# Nanobody recognition of a nucleotide modification associated domain-containing protein

The target was a nucleotide modification associated domain-containing protein from Flavobacteriaceae.

Target sequence: MNKTIAQYNEVISQCKQLFVSKMTDYGSAWRILRLPSLTDQIFIKAQRIRGLQENKPRKIQEDETAEFVGIVNYSAMALIQIEKGVAQQPDLDTQQATQWYDKVVEQTRQLMEDKTTIMARLGVICESVHLLI

Starting nanobody, numbered sequentially along its chain: QVQLVESGGGLVQAGGSLRLSCGASGTSFSRLSMGWYRQASGKQRELVASISIKGGTNYADSVKGRFTISRDNAKNTVYLQMNSLKPEDTAVYYCKALWMSRFDDSFYWGQGTQVTVSS

Predicted structure:
């Protein structure tokens, strides 16, 4: 459990650097994208990962990491668009967008913790019932 | 292809300062977003500071007000000025470069430099 959360946080810190860098350089143009457009970008990156895995060049892992980071960030943006709705024009500065990014990432982390806790509690309950029977 | 070389690490007493440097080669530095990460023994690697191609900066809460990231595009170098160092800042510090386009992103890592803060 702690290992999974630590791995999650490490990956997210790399994803966040990319997200923040694109926000500061290109702004919040993604705020006007509808969910099918975000899905299309995720699909394109997934196809690139499949192509890299099938061809297996020597630097495949580094290229795959960048594509996976892109998928994570488009998914985070999709979660933001679900909660805030699609904007008619870019409406967030970097600090505001980063706060929203951190919010949806934290919600995902919390779901991971809750799921792990539920499985541990079910294990304890099952063990206790066994002893009583 | 981008190559990154860190320098400036070492042993320093608590309350002291160090300045890390990361030199980049292999492409135009002004087109790279740069960052510093650190990894303490047994811990996850974490982002410390980043600086975009337009100079926008971001800092981890744990270093705000003590660390400053800056870049010198003429020297192809990014810096991390670390002041008021604490034992908790002890880690290997890694330079990272992001090359970004509309559809493709590339990540490049340095080999790391050790920073040790003693009390």
């Amino acid at each position: 459990m702690n290992k999974t959360i630590a791995q999650y946080n490490e990956v997210i810190s790399q994803c966040k650097q990319l997200f923040v860098s694109k926000m500061t350089d290109y702004g919040s143009a993604w705020r006007i994208l509808r969910l099918p457009s975000l899905t299309d970008q995720i699909f394109i990156k997934a196809q690139r990962i499949r192509g890299l895995q099938e061809n297996k060049p020597r630097k495949i892992q580094e290229d795959e990491t960048a594509e996976f980071v892109g998928i994570v960030n488009y998914s985070a943006m999709a979660l933001i668009q679900i909660e805030k709705g699609v904007a008619q024009q870019p409406d967030l500065d970097t600090q505001q967008a980063t706060q929203w990014y951190d919010k949806v990432v934290e919600q995902t982390r919390q779901l991971m913790e809750d799921k792990t806790t539920i499985m541990a509690r079910l294990g304890v309950i099952c063990e206790s019932v066994h002893l009583l029977i | 292809q981008v190559q990154l070389v860190e320098s400036g690490g070492g042993l320093v007493q608590a309350g002291g300062s160090l300045r890390l440097s990361c030199g980049a080669s292999g492409t135009s530095f002004s087109r790279l977003s740069m960052g510093w990460y650190r990894q303490a023994s047994g811990k996850q690697r974490e982002l410390v500071a980043s600086i975009s191609i337009k100079g926008g900066t971001n800092y981890a809460d744990s270093v705000k007000g003590r660390f400053t990231i800056s870049r010198d595009n003429a020297k192809n170098t990014v810096y991390l000025q670390m002041n008021s160092l604490k034992p908790e800042d002890t880690a290997v510090y890694y330079c990272k470069a992001l090359w970004m386009s509309r559809f493709d992103d590339s990540f490049y890592w340095g080999q790391g430099t050790q920073v040790t803060v003693s009390s």

All structures and binding outcomes described here were predicted by computation rather than measured.

## Phe107Leu

Replacing the binder's CDR3 residue Phe107 with leucine was disfavored by the calculation. The phenyl ring had rested against target Thr65, Ala66 and Val69, whereas the mutant could not be placed reliably. Leucine is also nonpolar, so the ring's size or flat shape probably mattered.

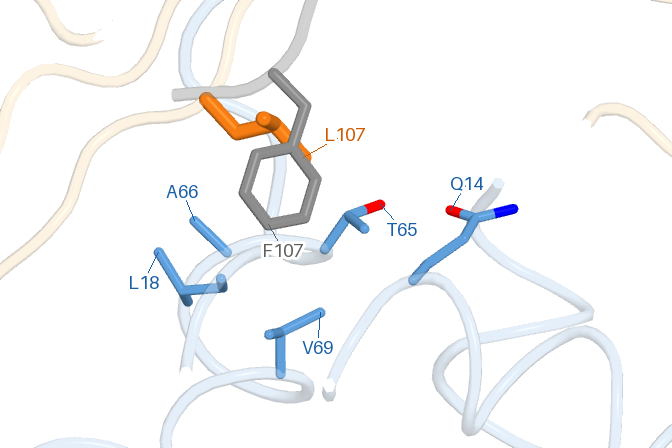
Phe107Leu near target Thr65, Ala66 and Val69, with the old side chain gray, the new one orange and target residues blue. Dashes in these pictures mark polar contacts in a single prediction; a bond that most other predictions lack is treated as absent in the text.

## Phe107Glu

The predicted effect of Phe107Glu was negative. The ring's packing gave way to an uncertain binding mode. A carboxylate is costly to remove from water and would plausibly be ill suited to the largely nonpolar patch around target Ala66 and Val69.

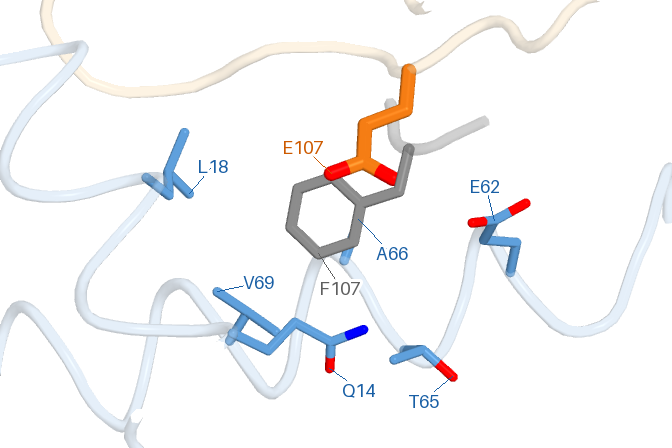
Phe107Glu beside target Glu62, Thr65, Ala66 and Val69.

## Leu98Gln

The CDR3 mutant Leu98Gln was a poorer predicted binder than the starting design. Leucine had packed against target Gln17 and Leu18, and with glutamine no dependable complex emerged. A polar amide may be a weak substitute for hydrocarbon next to Leu18.

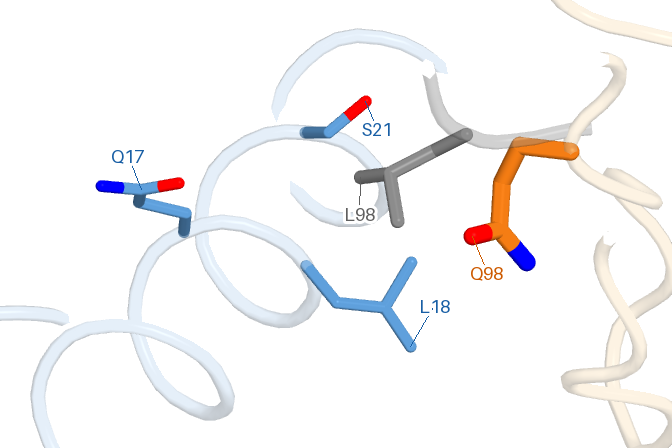
Leu98Gln with target Gln17, Leu18 and Ser21.

## Gly35Phe/Ser50Arg/Ile53Val

Together, Gly35Phe in CDR1 and Ser50Arg and Ile53Val in CDR2 were expected to reduce affinity. Gly35 had grazed target Gln17, Ser50 had packed against it, and Ile53 had lain against target Asp25. Two bulky replacements could have crowded Gln17, but the mutant's placement was too uncertain to show this.

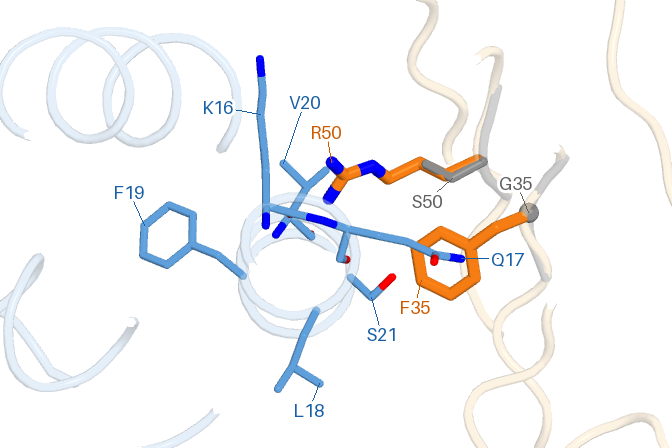
Gly35Phe and Ser50Arg around target Gln17, with the mutant laid onto the earlier design's pose.

## Ile53Arg/Phe103Ile/Phe107Val

The mutant Ile53Arg/Phe103Ile/Phe107Val was predicted to bind more weakly. It altered the CDR2 contact with target Asp25, the CDR3 residue whose backbone bonded to target Lys45 and Arg48, and the ring at 107. No reliable arrangement was found. Losing the ring was a plausible cause, although the mutations were not separated.

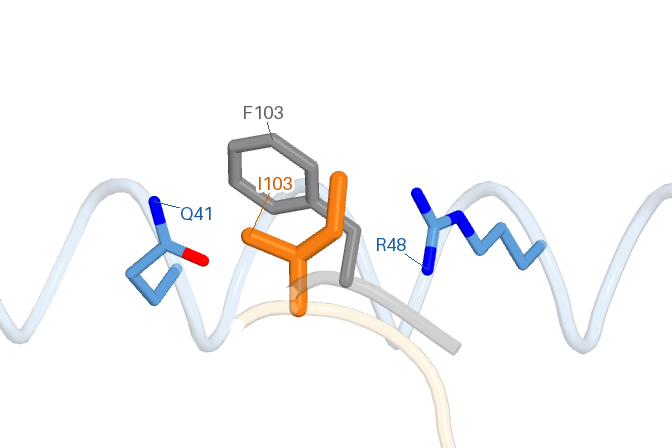
Phe103Ile near target Gln41 and Arg48.

## Asn58Leu

Asn58Leu, in CDR2, was strongly favored by the calculation and became the running best. Asparagine had packed against target Val20 alone, while leucine also reached target Lys16. Binder Ser52 gained packing against target Ser21 as well. Lysine's stem is hydrocarbon, so Lys16 and Val20 likely offered a nonpolar surface better matched by leucine than by an amide.

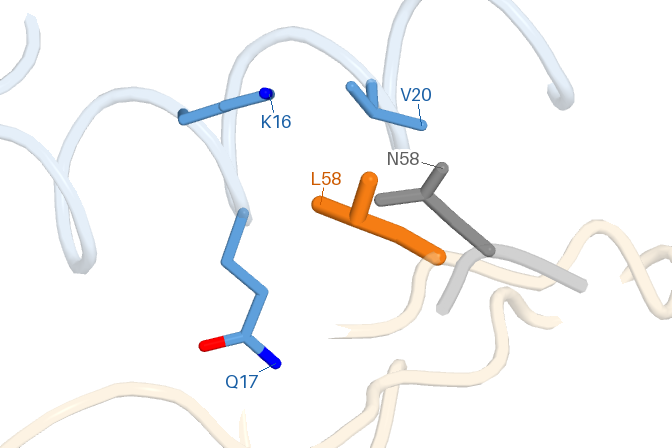
Asn58Leu beside target Lys16, Gln17 and Val20.

## Ile53Arg

Added alone to the running best, Ile53Arg was expected to enhance affinity and was carried forward. Arginine retained isoleucine's packing against target Asp25 and added a salt bridge to it. That charge pairing apparently outweighed the loss of binder Ser52's packing on target Ser21 and of a bond from binder Lys54's backbone to Asp25. Its earlier appearance in a disfavored combination had concealed its value.

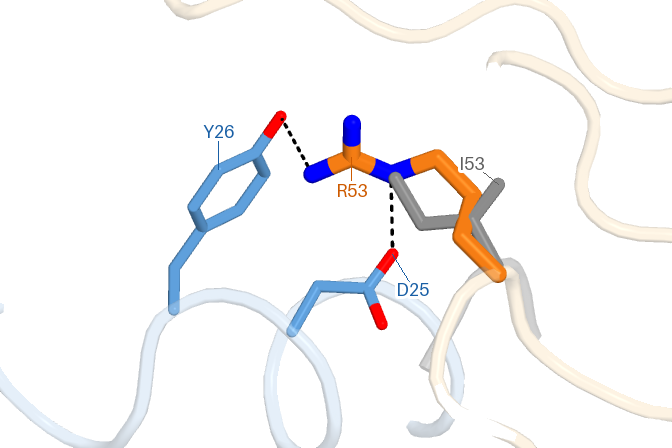
Ile53Arg with target Asp25 and Tyr26.

## Leu98Ile/Asp104Asn/Ser106Lys

The CDR3 mutant Leu98Ile/Asp104Asn/Ser106Lys was predicted to bind more tightly, and all three mutations entered the running best. Isoleucine preserved the packing on target Gln17 and Leu18. Asp104 had formed a salt bridge with target Arg48 but lay near the like charge of target Glu67; neutral asparagine only brushed both. Lys106 paired with target Asp63, where serine had made no lasting contact.

Binder framework residues Tyr37 and Leu47 stopped packing on Gln17. A better electrostatic match to the target's acidic residues may explain the net gain, but no mutation could be credited individually.

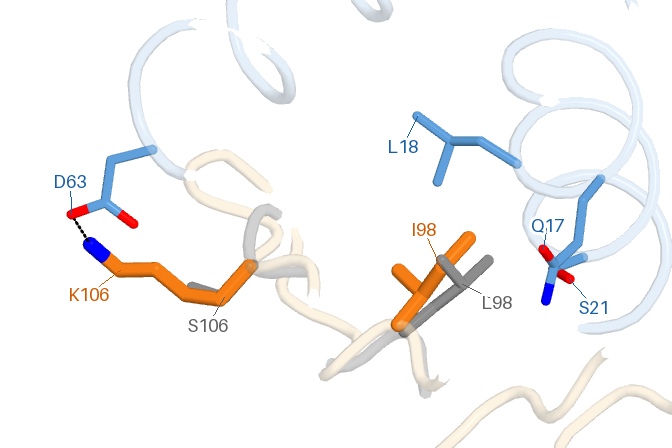
Leu98Ile and Ser106Lys with target Gln17, Leu18 and Asp63.

## Lys96His

Lys96His, in CDR3, had a negative predicted effect. Lysine had hydrogen-bonded to target Gln14, whereas the shorter, mostly neutral histidine bonded to target Gln17. The salt bridge from binder Lys106 to target Asp63 disappeared, as did packing of binder Gln44 on target Gln7. The new bond evidently did not repay these losses.

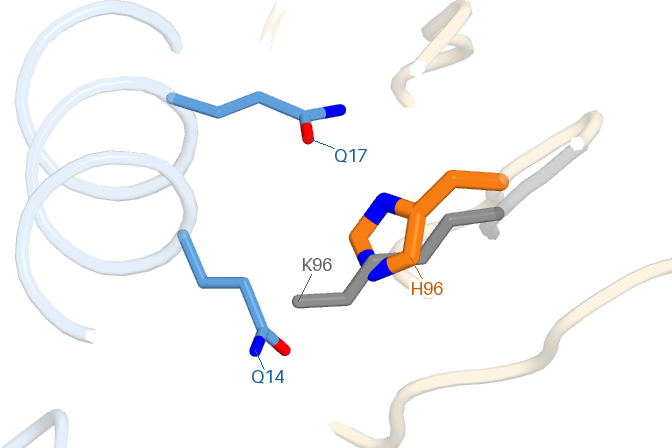
Lys96His near target Gln14 and Gln17.

## Phe107Tyr

Phe107Tyr gave a poorer predicted binder than the running best. Tyrosine packed on the same target residues, Thr65, Ala66 and Val69, so the contacts did not explain the decline. Its hydroxyl may have been awkward to accommodate on this patch.

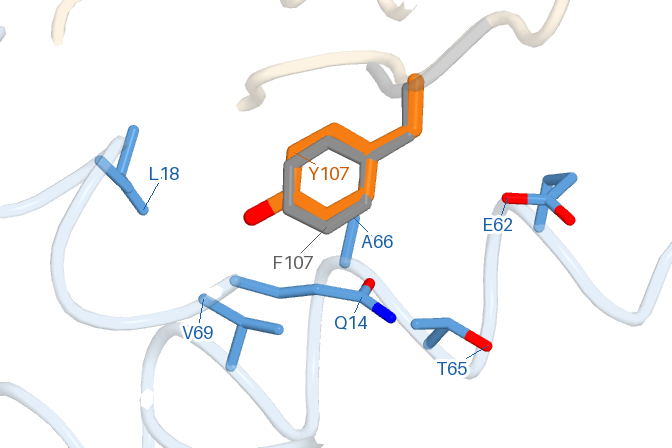
Phe107Tyr against target Thr65, Ala66 and Val69.

## Ile98Tyr/Ser101Gly/Arg102Thr

The CDR3 combination Ile98Tyr/Ser101Gly/Arg102Thr was expected to reduce affinity sharply. Tyr98 kept contact with target Leu18 but not Gln17. Gly101 lacked the backbone hydrogen bond that serine had made to target Lys22, and Thr102 lost arginine's faint contacts with Lys22 and Tyr26. A bulky ring and a flexible glycine may together have unsettled the loop.

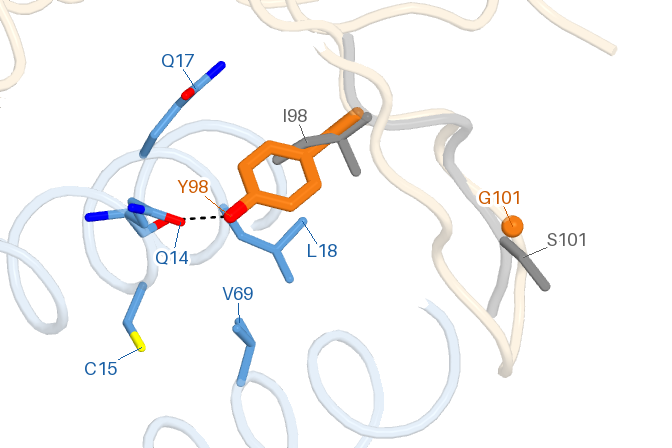
Ile98Tyr and Ser101Gly, with target residues including Gln17, Leu18 and Val69.

## Phe107Ala

The calculation disfavored Phe107Ala. Alanine gave up the packing on target Thr65, Ala66 and Val69 and merely grazed target Glu62. Taken with the leucine, glutamate and tyrosine mutants, this suggested a need for a broad, wholly nonpolar side chain.

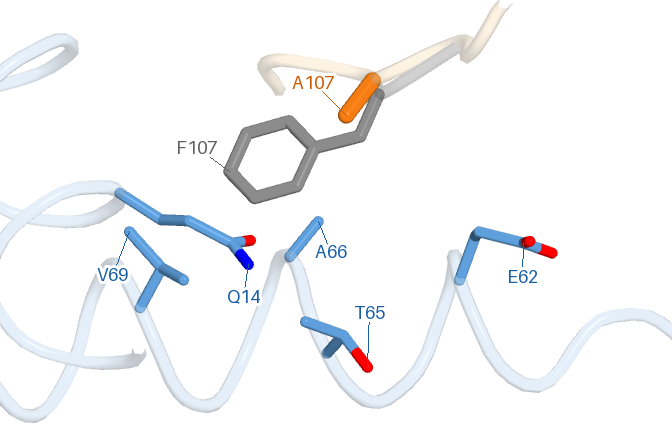
Phe107Ala near target Glu62, Thr65, Ala66 and Val69.

## Phe103Gly

Phe103Gly left predicted binding essentially unchanged and was not adopted. Phe103 had bonded to target Lys45 and Arg48 through its backbone, and glycine retained the Arg48 bond. Unlike the ring at 107, this one appeared dispensable, probably because the main chain made the contacts.

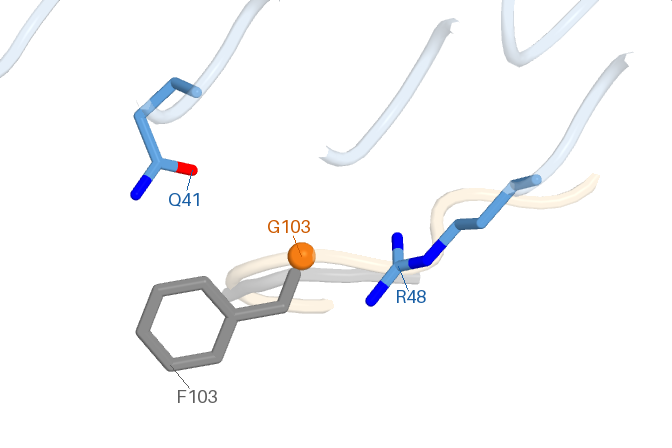
Phe103Gly beside target Gln41 and Arg48.

## Ser33Asp/Arg53Ser/Phe107Gly

The mutant Ser33Asp/Arg53Ser/Phe107Gly was a far poorer predicted binder. It adopted a different pose. In CDR1, Ser33 had hydrogen-bonded to target Gln17 and Ser21, but Asp33 instead met target Leu33 and Ser37. Ser53 lost the Asp25 salt bridge and only skimmed target Asp40, while Gly107 made no persistent contact. Altering several separate anchors at once probably left too little to hold the original orientation.

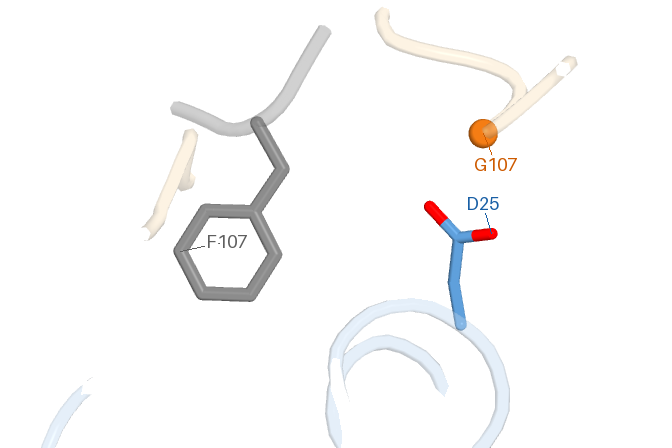
Phe107Gly with target Asp25, the old binder laid onto the new pose.

## Lys54Arg

The predicted effect of Lys54Arg, in CDR2, was neutral, and the running best kept lysine. Lysine had packed on target Asp25 and bonded to its backbone; arginine formed a salt bridge with it instead. Binder Gln44 also lost its packing on target Glu10. With binder Arg53 already paired to Asp25, another bridge may have had little to add.

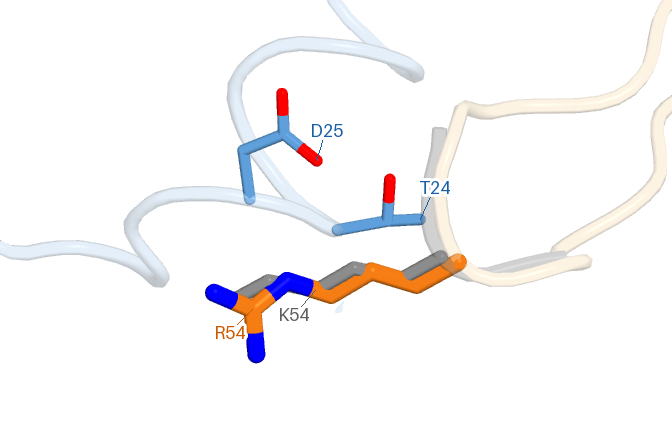
Lys54Arg near target Thr24 and Asp25.

## Gly35Arg/Leu58Asn/Lys96Glu

Gly35Arg/Leu58Asn/Lys96Glu was predicted to bind much more weakly. Arg35 hydrogen-bonded to target Gln17, which glycine had scarcely touched, but Asn58 lost the packing on target Lys16 and Val20, and Glu96 lost the bond to target Gln14.

Elsewhere, binder Arg102 gained contacts with target Tyr26, while binder Ser33, Tyr37 and Gln44 lost interactions with target Ser21, Gln17 and Ala6, respectively. Reversing the beneficial Asn58Leu mutation likely contributed, though its share was not isolated.

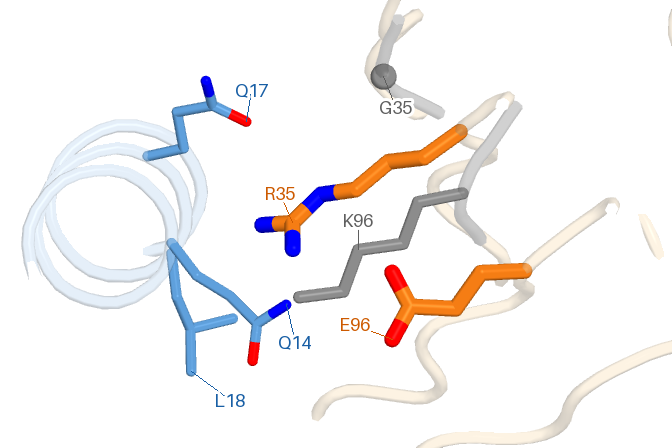
Gly35Arg and Lys96Glu with target Gln14, Gln17 and Leu18.

## Ser52His/Lys54Thr/Phe103Gln

The combination Ser52His/Lys54Thr/Phe103Gln was disfavored by the calculation. In CDR2, Ser52 had bonded to and packed on target Thr24; histidine kept the packing and bonded instead to target Asp25 and the backbone of Ser21, on which it also packed. Thr54 lost lysine's hold on Asp25 and barely reached Thr24, while Gln103 kept the backbone bond to target Arg48 but not Lys45.

The bonds from binder Ser33 to target Ser21 and from binder Lys96 to target Gln14 also vanished. Histidine's added contacts may have come at the expense of the surrounding fit.

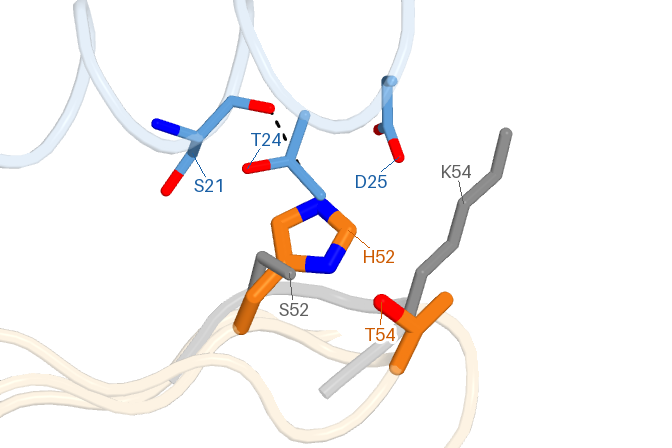
Ser52His and Lys54Thr with target Ser21, Thr24 and Asp25.

## Arg102Lys

Arg102Lys, in CDR3, made no appreciable difference to predicted affinity and was not retained. Arginine had lightly touched target Lys22 and Tyr26, and lysine bonded to Lys22 through its backbone. Neither side chain appeared to contribute much.

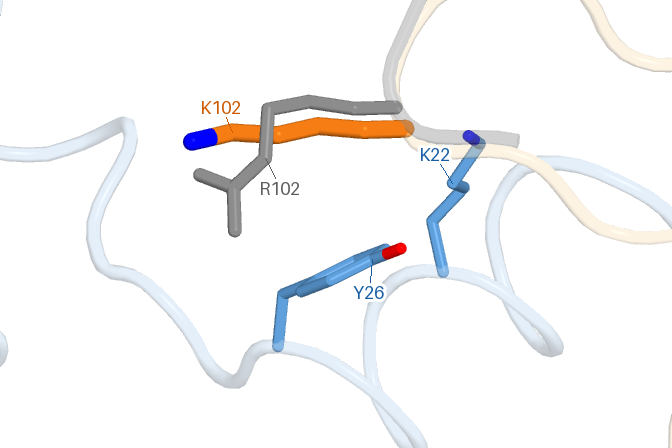
Arg102Lys beside target Lys22 and Tyr26.

## What the target wants from a binder

The best design carried Ile53Arg/Asn58Leu/Leu98Ile/Asp104Asn/Ser106Lys. It was a far better predicted binder than the starting nanobody, with a confidently modelled interface.

Final sequence: QVQLVESGGGLVQAGGSLRLSCGASGTSFSRLSMGWYRQASGKQRELVASISRKGGTLYADSVKGRFTISRDNAKNTVYLQMNSLKPEDTAVYYCKAIWMSRFNDKFYWGQGTQVTVSS

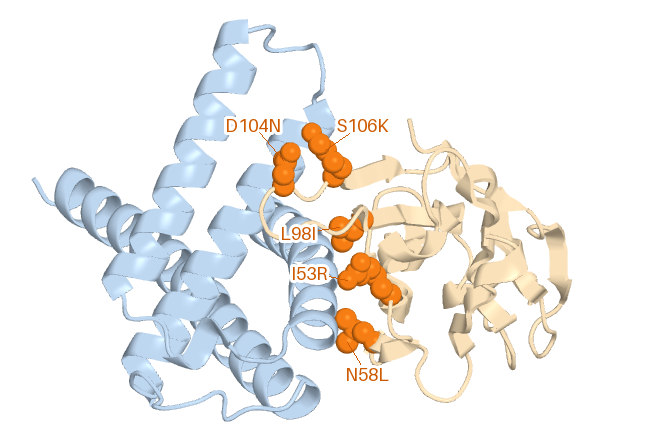
The final complex, with the target pale blue, the binder pale orange and side chains that differ from the start as orange spheres.

The predictions favored nonpolar side chains at three binder positions: leucine at 58 against target Lys16 and Val20, isoleucine or leucine at 98 against target Gln17 and Leu18, and phenylalanine at 107 against target Thr65, Ala66 and Val69. Binder Met100 and Asp105 also packed on Leu18, the latter pairing with target Lys22, though neither was varied.

Around this packing, the calculations favored positive charge facing the target's acidic residues. Arg53 opposite Asp25 was supported on its own, while Lys106 opposite Asp63 and neutral Asn104 near Glu67 were supported only as part of a group. Lysine or arginine served equally at 54 and 102, and position 103 tolerated loss of its side chain.

The predictions also favored preserving the hydrogen bonds from binder Lys96 to target Gln14 and, on less direct evidence, from binder Ser33 and Tyr37 to target Gln17 and Ser21. They weighed against every tested replacement of Phe107, glutamine at 98, asparagine at 58, and combinations that put bulky residues at 35, 50, 52 or 98 along the helix bearing target Gln17 and Ser21.